# Reading a nanobody interface with toxin HicA, mutation by mutation

The target, the bacterial toxin HicA: MAQIEKLLAQIENNPKNVKFTDLVKICNHYFGEPRQQGTSHCVYKTPWTGDPRVNIQEKNGKAKVYQVKQVLEAIKKLKEIEEDVEDG

The starting nanobody (VHH): QVQLVESGGGMVQPGGSLRLSCAASGFTFSGYFMSWVRRAPGKGPEWVSTIGPGGSLKYYADSVKGRFTISRDNAKNTLYLQMNSLKPEDTALYYCARPDGGDIYSVEFGHWGQGTQVTVSS

The two are predicted to dock like this:
Amino acid sequence: MAQIEKLLAQIENNPKNVKFTDLVKICNHYFGEPRQQGTSHCVYKTPWTGDPRVNIQEKNGKAKVYQVKQVLEAIKKLKEIEEDVEDG
Amino acid sequence: QVQLVESGGGMVQPGGSLRLSCAASGFTFSGYFMSWVRRAPGKGPEWVSTIGPGGSLKYYADSVKGRFTISRDNAKNTLYLQMNSLKPEDTALYYCARPDGGDIYSVEFGHWGQGTQVTVSS
Repeated sequence: MAQIEKLLAQIENNPKNVKFTDLVKICNHYFGEPRQQGTSHCVYKTPWTGDPRVNIQEKNGKAKVYQVKQVLEAIKKLKEIEEDVEDG
Repeated sequence: QVQLVESGGGMVQPGGSLRLSCAASGFTFSGYFMSWVRRAPGKGPEWVSTIGPGGSLKYYADSVKGRFTISRDNAKNTLYLQMNSLKPEDTALYYCARPDGGDIYSVEFGHWGQGTQVTVSS
């Protein structure tokens, strides 16, 4: 998974210039099969209710910047769940 | 229809190792978080571990951290649990489960396997 981690780092360093197809790869890896998929639009389930949501849309081959930031927030939340796990 | 079939259980001495497998069918395996849950004699279900769809994020109960490793092979639709340094308190019926959204630590799933018995005894 070094390729996914490298791609994530690139997106974190430059969220304003992200290919839509790269963001799709990231979302599929972390959130699985999209709930809804169109040519320029993907909606993913998250393991929580509410925000952040994972919806991504294409504009001229790029992902919208605010949605890239929402995806990064969602991935951070996934990683932080590991820290909050307690028995019982 | 969703099917989950666990295997690899058995009897081992304390300190031993076992590798559990779960064969999944009837759904797009790579699109879901997958979990192991166990039920010890006389106890209710206990969440053990969960793995994300791509396999890079892994979550463990404190009681098994450092001893158990969850993994998946999405090409083979198979979930695994490597259990090392087994203790008598790990004796339980181990279930493969698919969380259907919501809580990835849940012990209440809509889809379970039949379970595979792990017994750790001298």

Residues are numbered sequentially along each chain, not by an antibody scheme. All structures and changes in binding described here are a computational model's predictions rather than experimental observations.

## The site

The starting nanobody covered two helical stretches of HicA, His29 to Phe31 and Leu78 to Lys79, along with nearby loops. Its second binding loop, CDR2, spanned both stretches through Pro53, Gly54, Ser56, Leu57 and Tyr59. Phe33 of CDR1 rested on target Leu78, while Ile104 and Tyr105 of CDR3 together reached target Pro47, Ile81 and Val85.

Each candidate was made from the current lead, the best design up to that point, and compared with it.

## P53M

With P53M in CDR2, the nanobody was far less likely to bind, by the model. Pro53 had nestled against target Tyr30, Phe31 and Gly32, whereas the methionine version could not be placed reliably. Proline is compact and restricts the backbone, so a long, flexible replacement may have spoiled both fit and loop shape.

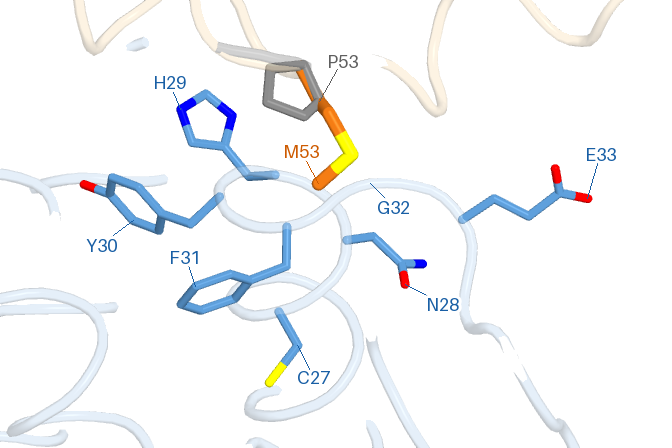
P53M laid onto the earlier pose near target Tyr30, Phe31 and Gly32, with the old side chain gray, the new one orange and target residues blue. Dashes in these pictures mark polar contacts in a single prediction; the text goes by what most predictions agree on, which may be fewer bonds.

## D103N

The CDR3 mutation D103N was superior by the score and became the current lead. Both side chains only grazed target Pro47. Elsewhere, binder Asp62 no longer sat near the like-charged target Glu86, and binder Ile104 lost contact with target Ile81. Shedding a negative charge may suit a target with an acidic tail, but the local contacts did not explain the gain.

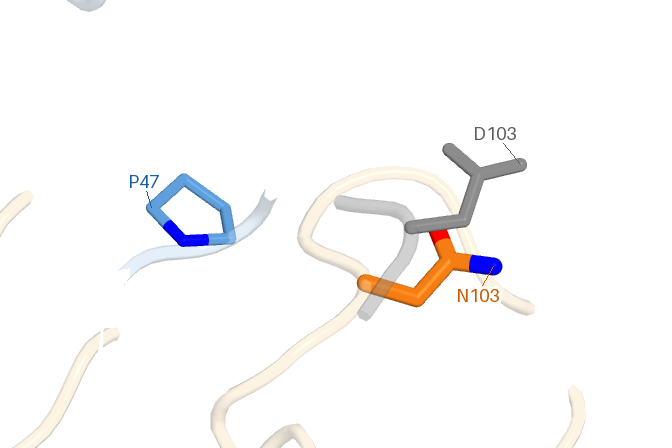
D103N beside target Pro47.

## G52N

G52N, in CDR2, made binding more likely, by the model, and joined D103N in the current lead. The glycine had made no lasting contact, while asparagine formed a hydrogen bond to the backbone of target His29. Its amide probably added an anchor on a residue already held by binder Gly54 and Ser56.

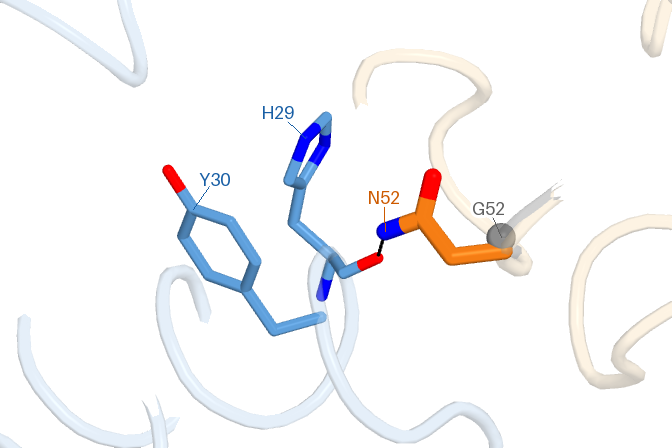
G52N with target His29 and Tyr30.

## F33I

The candidate carrying F33I in CDR1 was far inferior by the score. Phe33 had lain against target Leu78, and with isoleucine the model found no convincing complex. Isoleucine is also hydrophobic, which suggests that the reach and flat shape of the ring mattered.

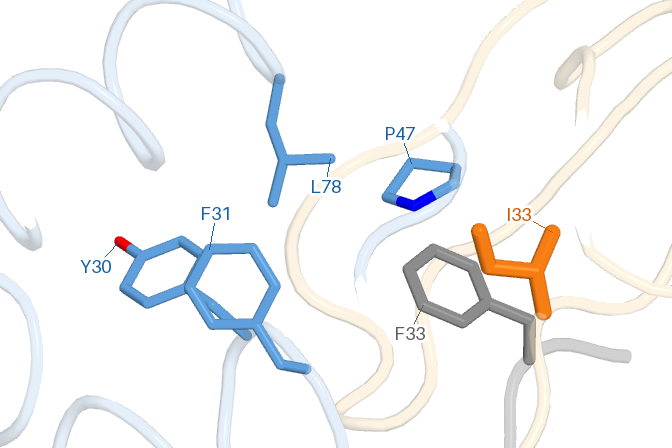
F33I among target Tyr30, Phe31, Pro47 and Leu78.

## Y59N

By the model, Y59N in CDR2 left the nanobody much less likely to bind. Tyr59 had hydrogen-bonded to the backbone of target Leu78 and leaned on Ile81 and Glu82. Asparagine kept only the Glu82 contact. Although it can form hydrogen bonds, it was presumably too short to stand in for the tyrosine.

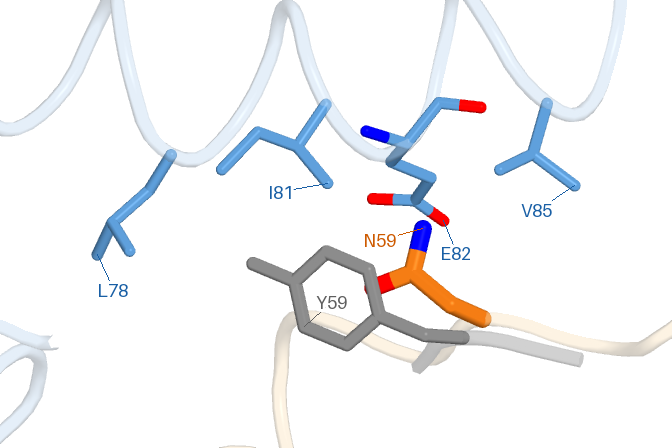
Y59N facing target Leu78, Ile81, Glu82 and Val85.

## G31T

G31T, in CDR1, proved inferior by the score. Threonine preserved the glycine's backbone-to-backbone hydrogen bond with target Glu33 and added packing against that residue. The contacts therefore did not explain the decline, though the loop may benefit from glycine's unusual backbone freedom.

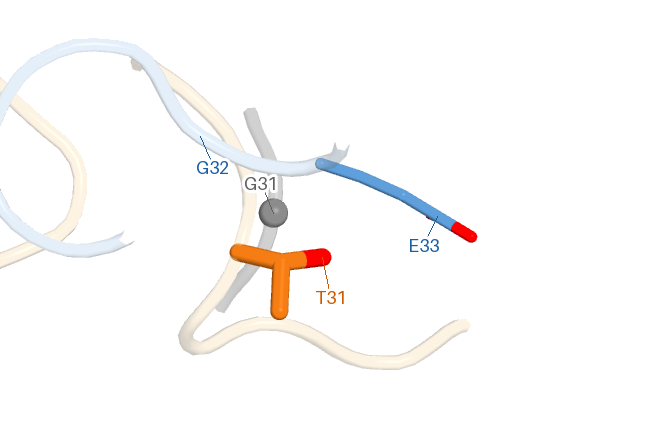
G31T next to target Gly32 and Glu33.

## G54H and K58H

Together, the CDR2 mutations G54H and K58H made binding far less likely, by the model. Gly54 had shared a backbone hydrogen bond with target His29, and Lys58 had merely brushed target Glu82. The double mutant had no dependable placement. Crowding at the closely apposed glycine is a plausible cause, but neither mutation was tested alone.

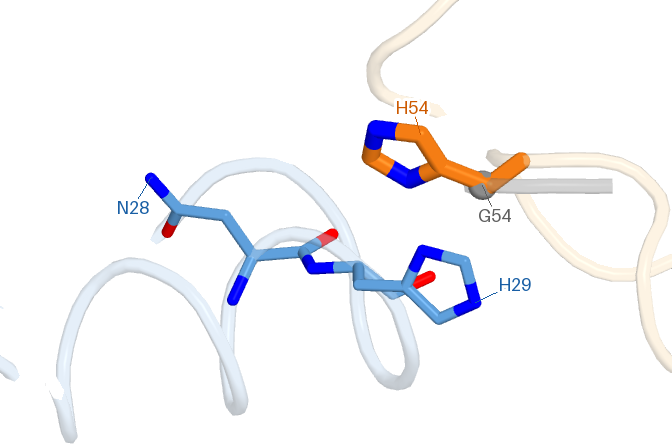
G54H near target Asn28 and His29.

## Y59V

Y59V gave a candidate that was much inferior by the score. Valine touched target Glu82 and Val85 but gave up the hydrogen bond to Leu78 and the packing on Ile81. A small polar residue and a small hydrophobic one had now lost the same two interactions, suggesting that this position needed tyrosine's long, hydroxyl-tipped ring.

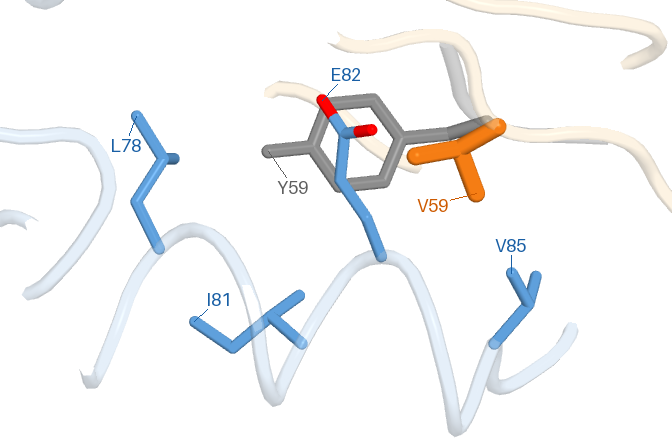
Y59V with target Leu78, Ile81, Glu82 and Val85.

## G31Y

With G31Y, the nanobody was less likely to bind, by the model. Like threonine, tyrosine kept the backbone bond to target Glu33 and packed against it. Meanwhile, binder Pro53 lost contact with target Phe31, and binder Tyr59 with target Glu82. Both replacements fit the idea that a side chain here cost more in loop geometry than it returned in packing.

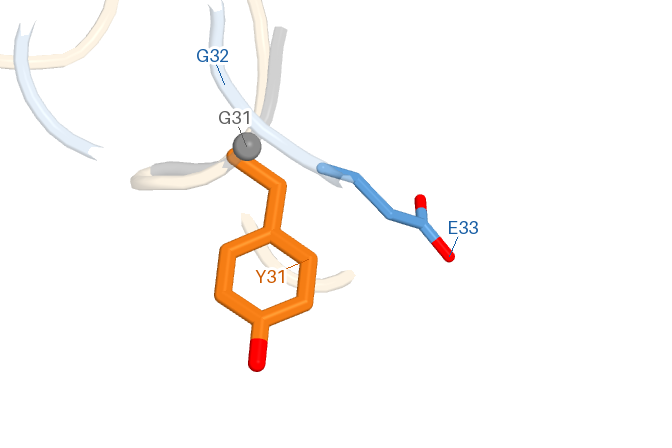
G31Y beside target Gly32 and Glu33.

## S56V

The CDR2 mutation S56V was far inferior by the score. Ser56 had both touched target His29 and hydrogen-bonded to it, and the valine version yielded no trustworthy binding arrangement. Valine lacks a hydroxyl and adds a branch, so it probably suited this small polar contact poorly.

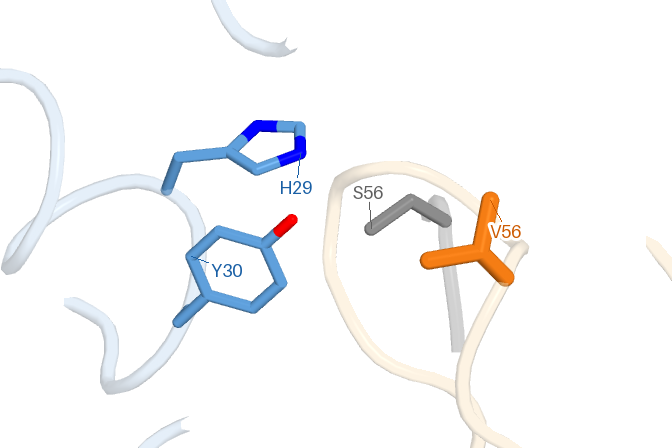
S56V near target His29 and Tyr30.

## G31P and S56D

Pairing G31P with S56D made the nanobody much less likely to bind, by the model. Pro31 lay against target Gly32 and Glu33 but lacked the backbone hydrogen bond to Glu33. Asp56 retained serine's bond and packing with target His29, yet binder Asn52 lost its own bond to His29, and binder Tyr105 left target Val85. Proline's rigidity or aspartate's charge could have disturbed the interface, and this candidate could not separate them.

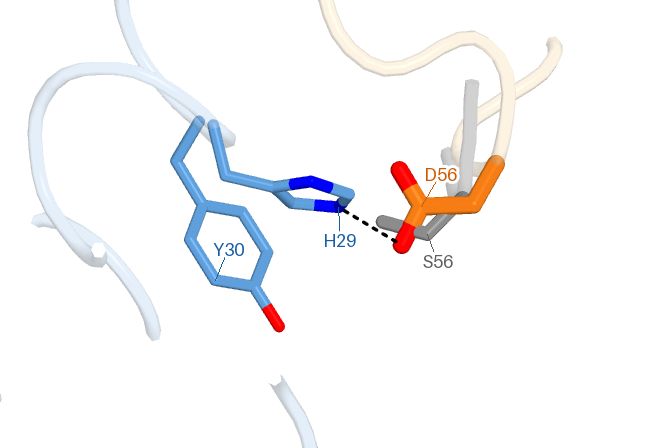
S56D with target His29 and Tyr30.

## L57T

By the score, L57T in CDR2 was inferior. Leucine had bridged the two helical stretches, touching target Tyr30, Leu78 and Lys79, whereas threonine reached only Lys79. Binder Trp47 also lost contact with target Val85. The shorter, more polar side chain apparently could not cover this largely hydrophobic patch.

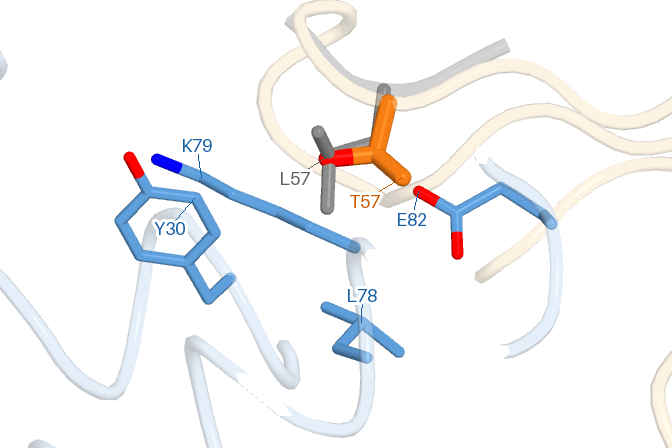
L57T facing target Tyr30, Leu78 and Lys79.

## F33M and Y59E

The combination of F33M and Y59E was far less likely to bind, by the model, which settled on no reliable orientation. Both original rings had engaged target Leu78, and Tyr59 had also met Ile81 and Glu82. Glutamate might be repelled by Glu82, but other replacements at either position had already fared badly, so neither mutation could be singled out.

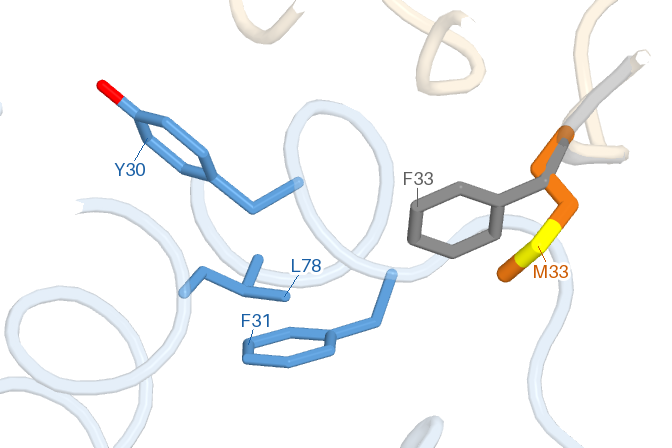
F33M laid onto the earlier pose, with target Tyr30, Phe31 and Leu78.

## P99N and G110L

The CDR3 pair P99N and G110L was superior by the score and was carried into the current lead. Neither position made a steady target contact before or after. In the binder's framework, Trp47 exchanged target Val85 for Glu83, and Asp62 gained a backbone hydrogen bond to Glu83, although this brought like charges together. Binder Tyr59 lost its contact with target Glu82.

The mutations may have acted indirectly, reshaping CDR3 and altering how the target's tail lay against the nanobody. Their separate contributions remained unknown.

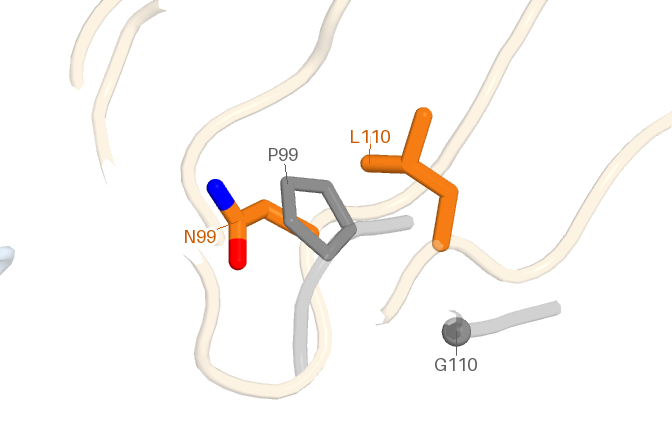
P99N and G110L, with no target residue close enough to be drawn.

## F33Y and N52Y

Introducing F33Y with N52Y made binding far less likely, by the model, and left the complex's geometry uncertain. In the current lead, Phe33 touched target Phe31 and Leu78, while Asn52 bonded to the backbone of target His29. A hydroxyl in a hydrophobic contact, a bulky ring in place of a small amide, or both could have been responsible.

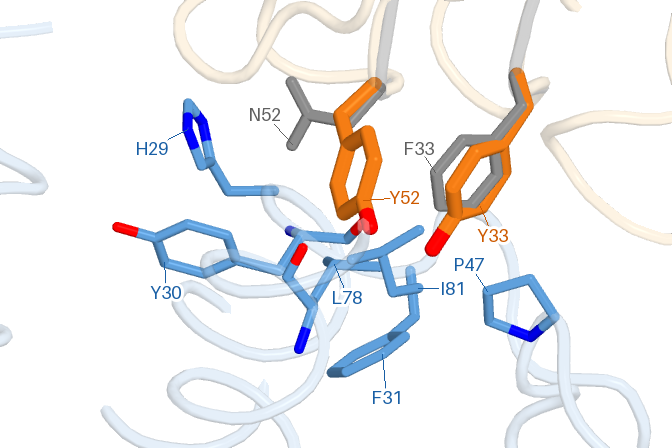
F33Y and N52Y laid onto the earlier pose, near target His29, Tyr30, Phe31 and Leu78.

## F33I and L57D

F33I combined with L57D was much inferior by the score, with no credible placement on HicA. Phe33 had covered target Phe31 and Leu78, and Leu57 had covered Tyr30, Leu78 and Lys79. Burying a charge there would probably be costly, but F33I alone had already caused a large drop, so aspartate's share was unclear.

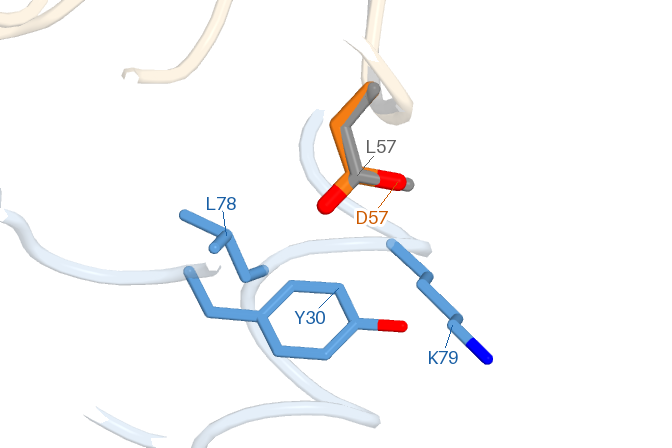
L57D laid onto the earlier pose, with target Tyr30, Leu78 and Lys79.

## T28K

With T28K in CDR1, the nanobody was about as likely to bind as before, by the model, and the current lead kept threonine. Lysine maintained packing on target Glu33 and replaced a hydrogen bond to it with a salt bridge. Binder Asp100 also gained a backbone hydrogen bond to target Lys45. Charge pairing may have only just repaid the cost of stripping water from a flexible lysine and holding it still.

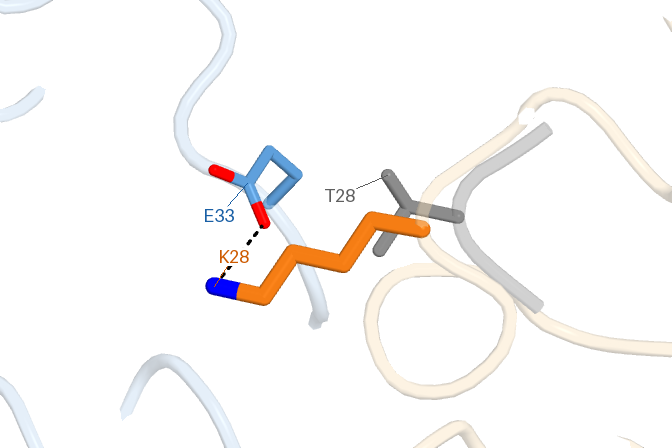
T28K beside target Glu33.

## F33I and N103D

The candidate with F33I and N103D was far inferior by the score and could not be positioned with confidence. It removed the ring that had met target Phe31 and Leu78, and restored aspartate where Asn103 had skimmed target Pro47. Earlier single mutations had favored both Phe33 and Asn103, with the ring's loss probably the larger problem.

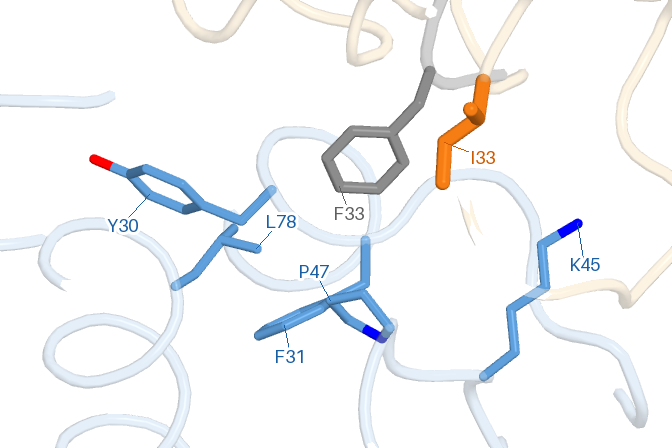
F33I among target Tyr30, Phe31, Lys45, Pro47 and Leu78.

## The best design: G52N, P99N, D103N and G110L

The top-ranked nanobody carried these four mutations. By the model, it was far more likely to bind than the starting design, and its interface was predicted with confidence.

Its sequence: QVQLVESGGGMVQPGGSLRLSCAASGFTFSGYFMSWVRRAPGKGPEWVSTINPGGSLKYYADSVKGRFTISRDNAKNTLYLQMNSLKPEDTALYYCARNDGGNIYSVEFLHWGQGTQVTVSS

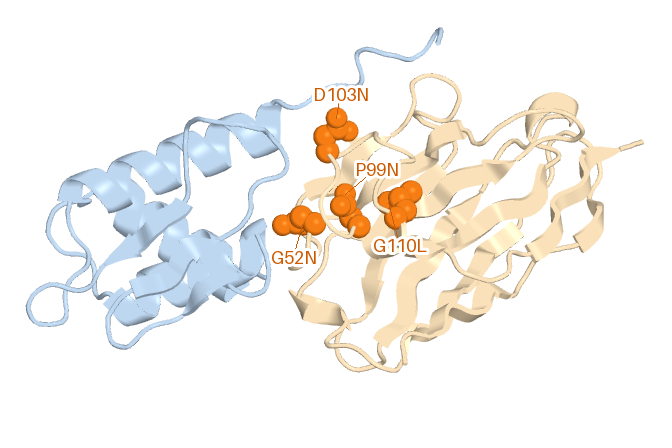
The whole final complex, with HicA pale blue, the nanobody pale orange and the side chains that differ from the start as orange spheres.

## What HicA wants from a binder

The predictions favored hydrophobic cover around target Leu78. On the binder, that meant phenylalanine at 33, leucine at 57 to bridge to target Tyr30, and tyrosine at 59 to combine packing with a hydrogen bond to the target backbone. Around target His29, they favored compact binder residues: Asn52, Gly54 and Ser56 supplied hydrogen bonds, while Pro53 fitted against the adjoining surface.

Near target Glu33, binder position 31 did best as glycine, and position 28 accepted threonine or lysine. In CDR3, Ile104 and Tyr105 supplied packing, and the model preferred neutral Asn103 and the pair Asn99 and Leu110, despite their having little or no direct contact.

The predictions argued against shortening the side chains around target Leu78, or putting bulky or hydrophobic groups into the hydrogen-bonding cluster at target His29. An added contact was not enough in itself, so a mutation is best judged by its predicted effect on the whole interface.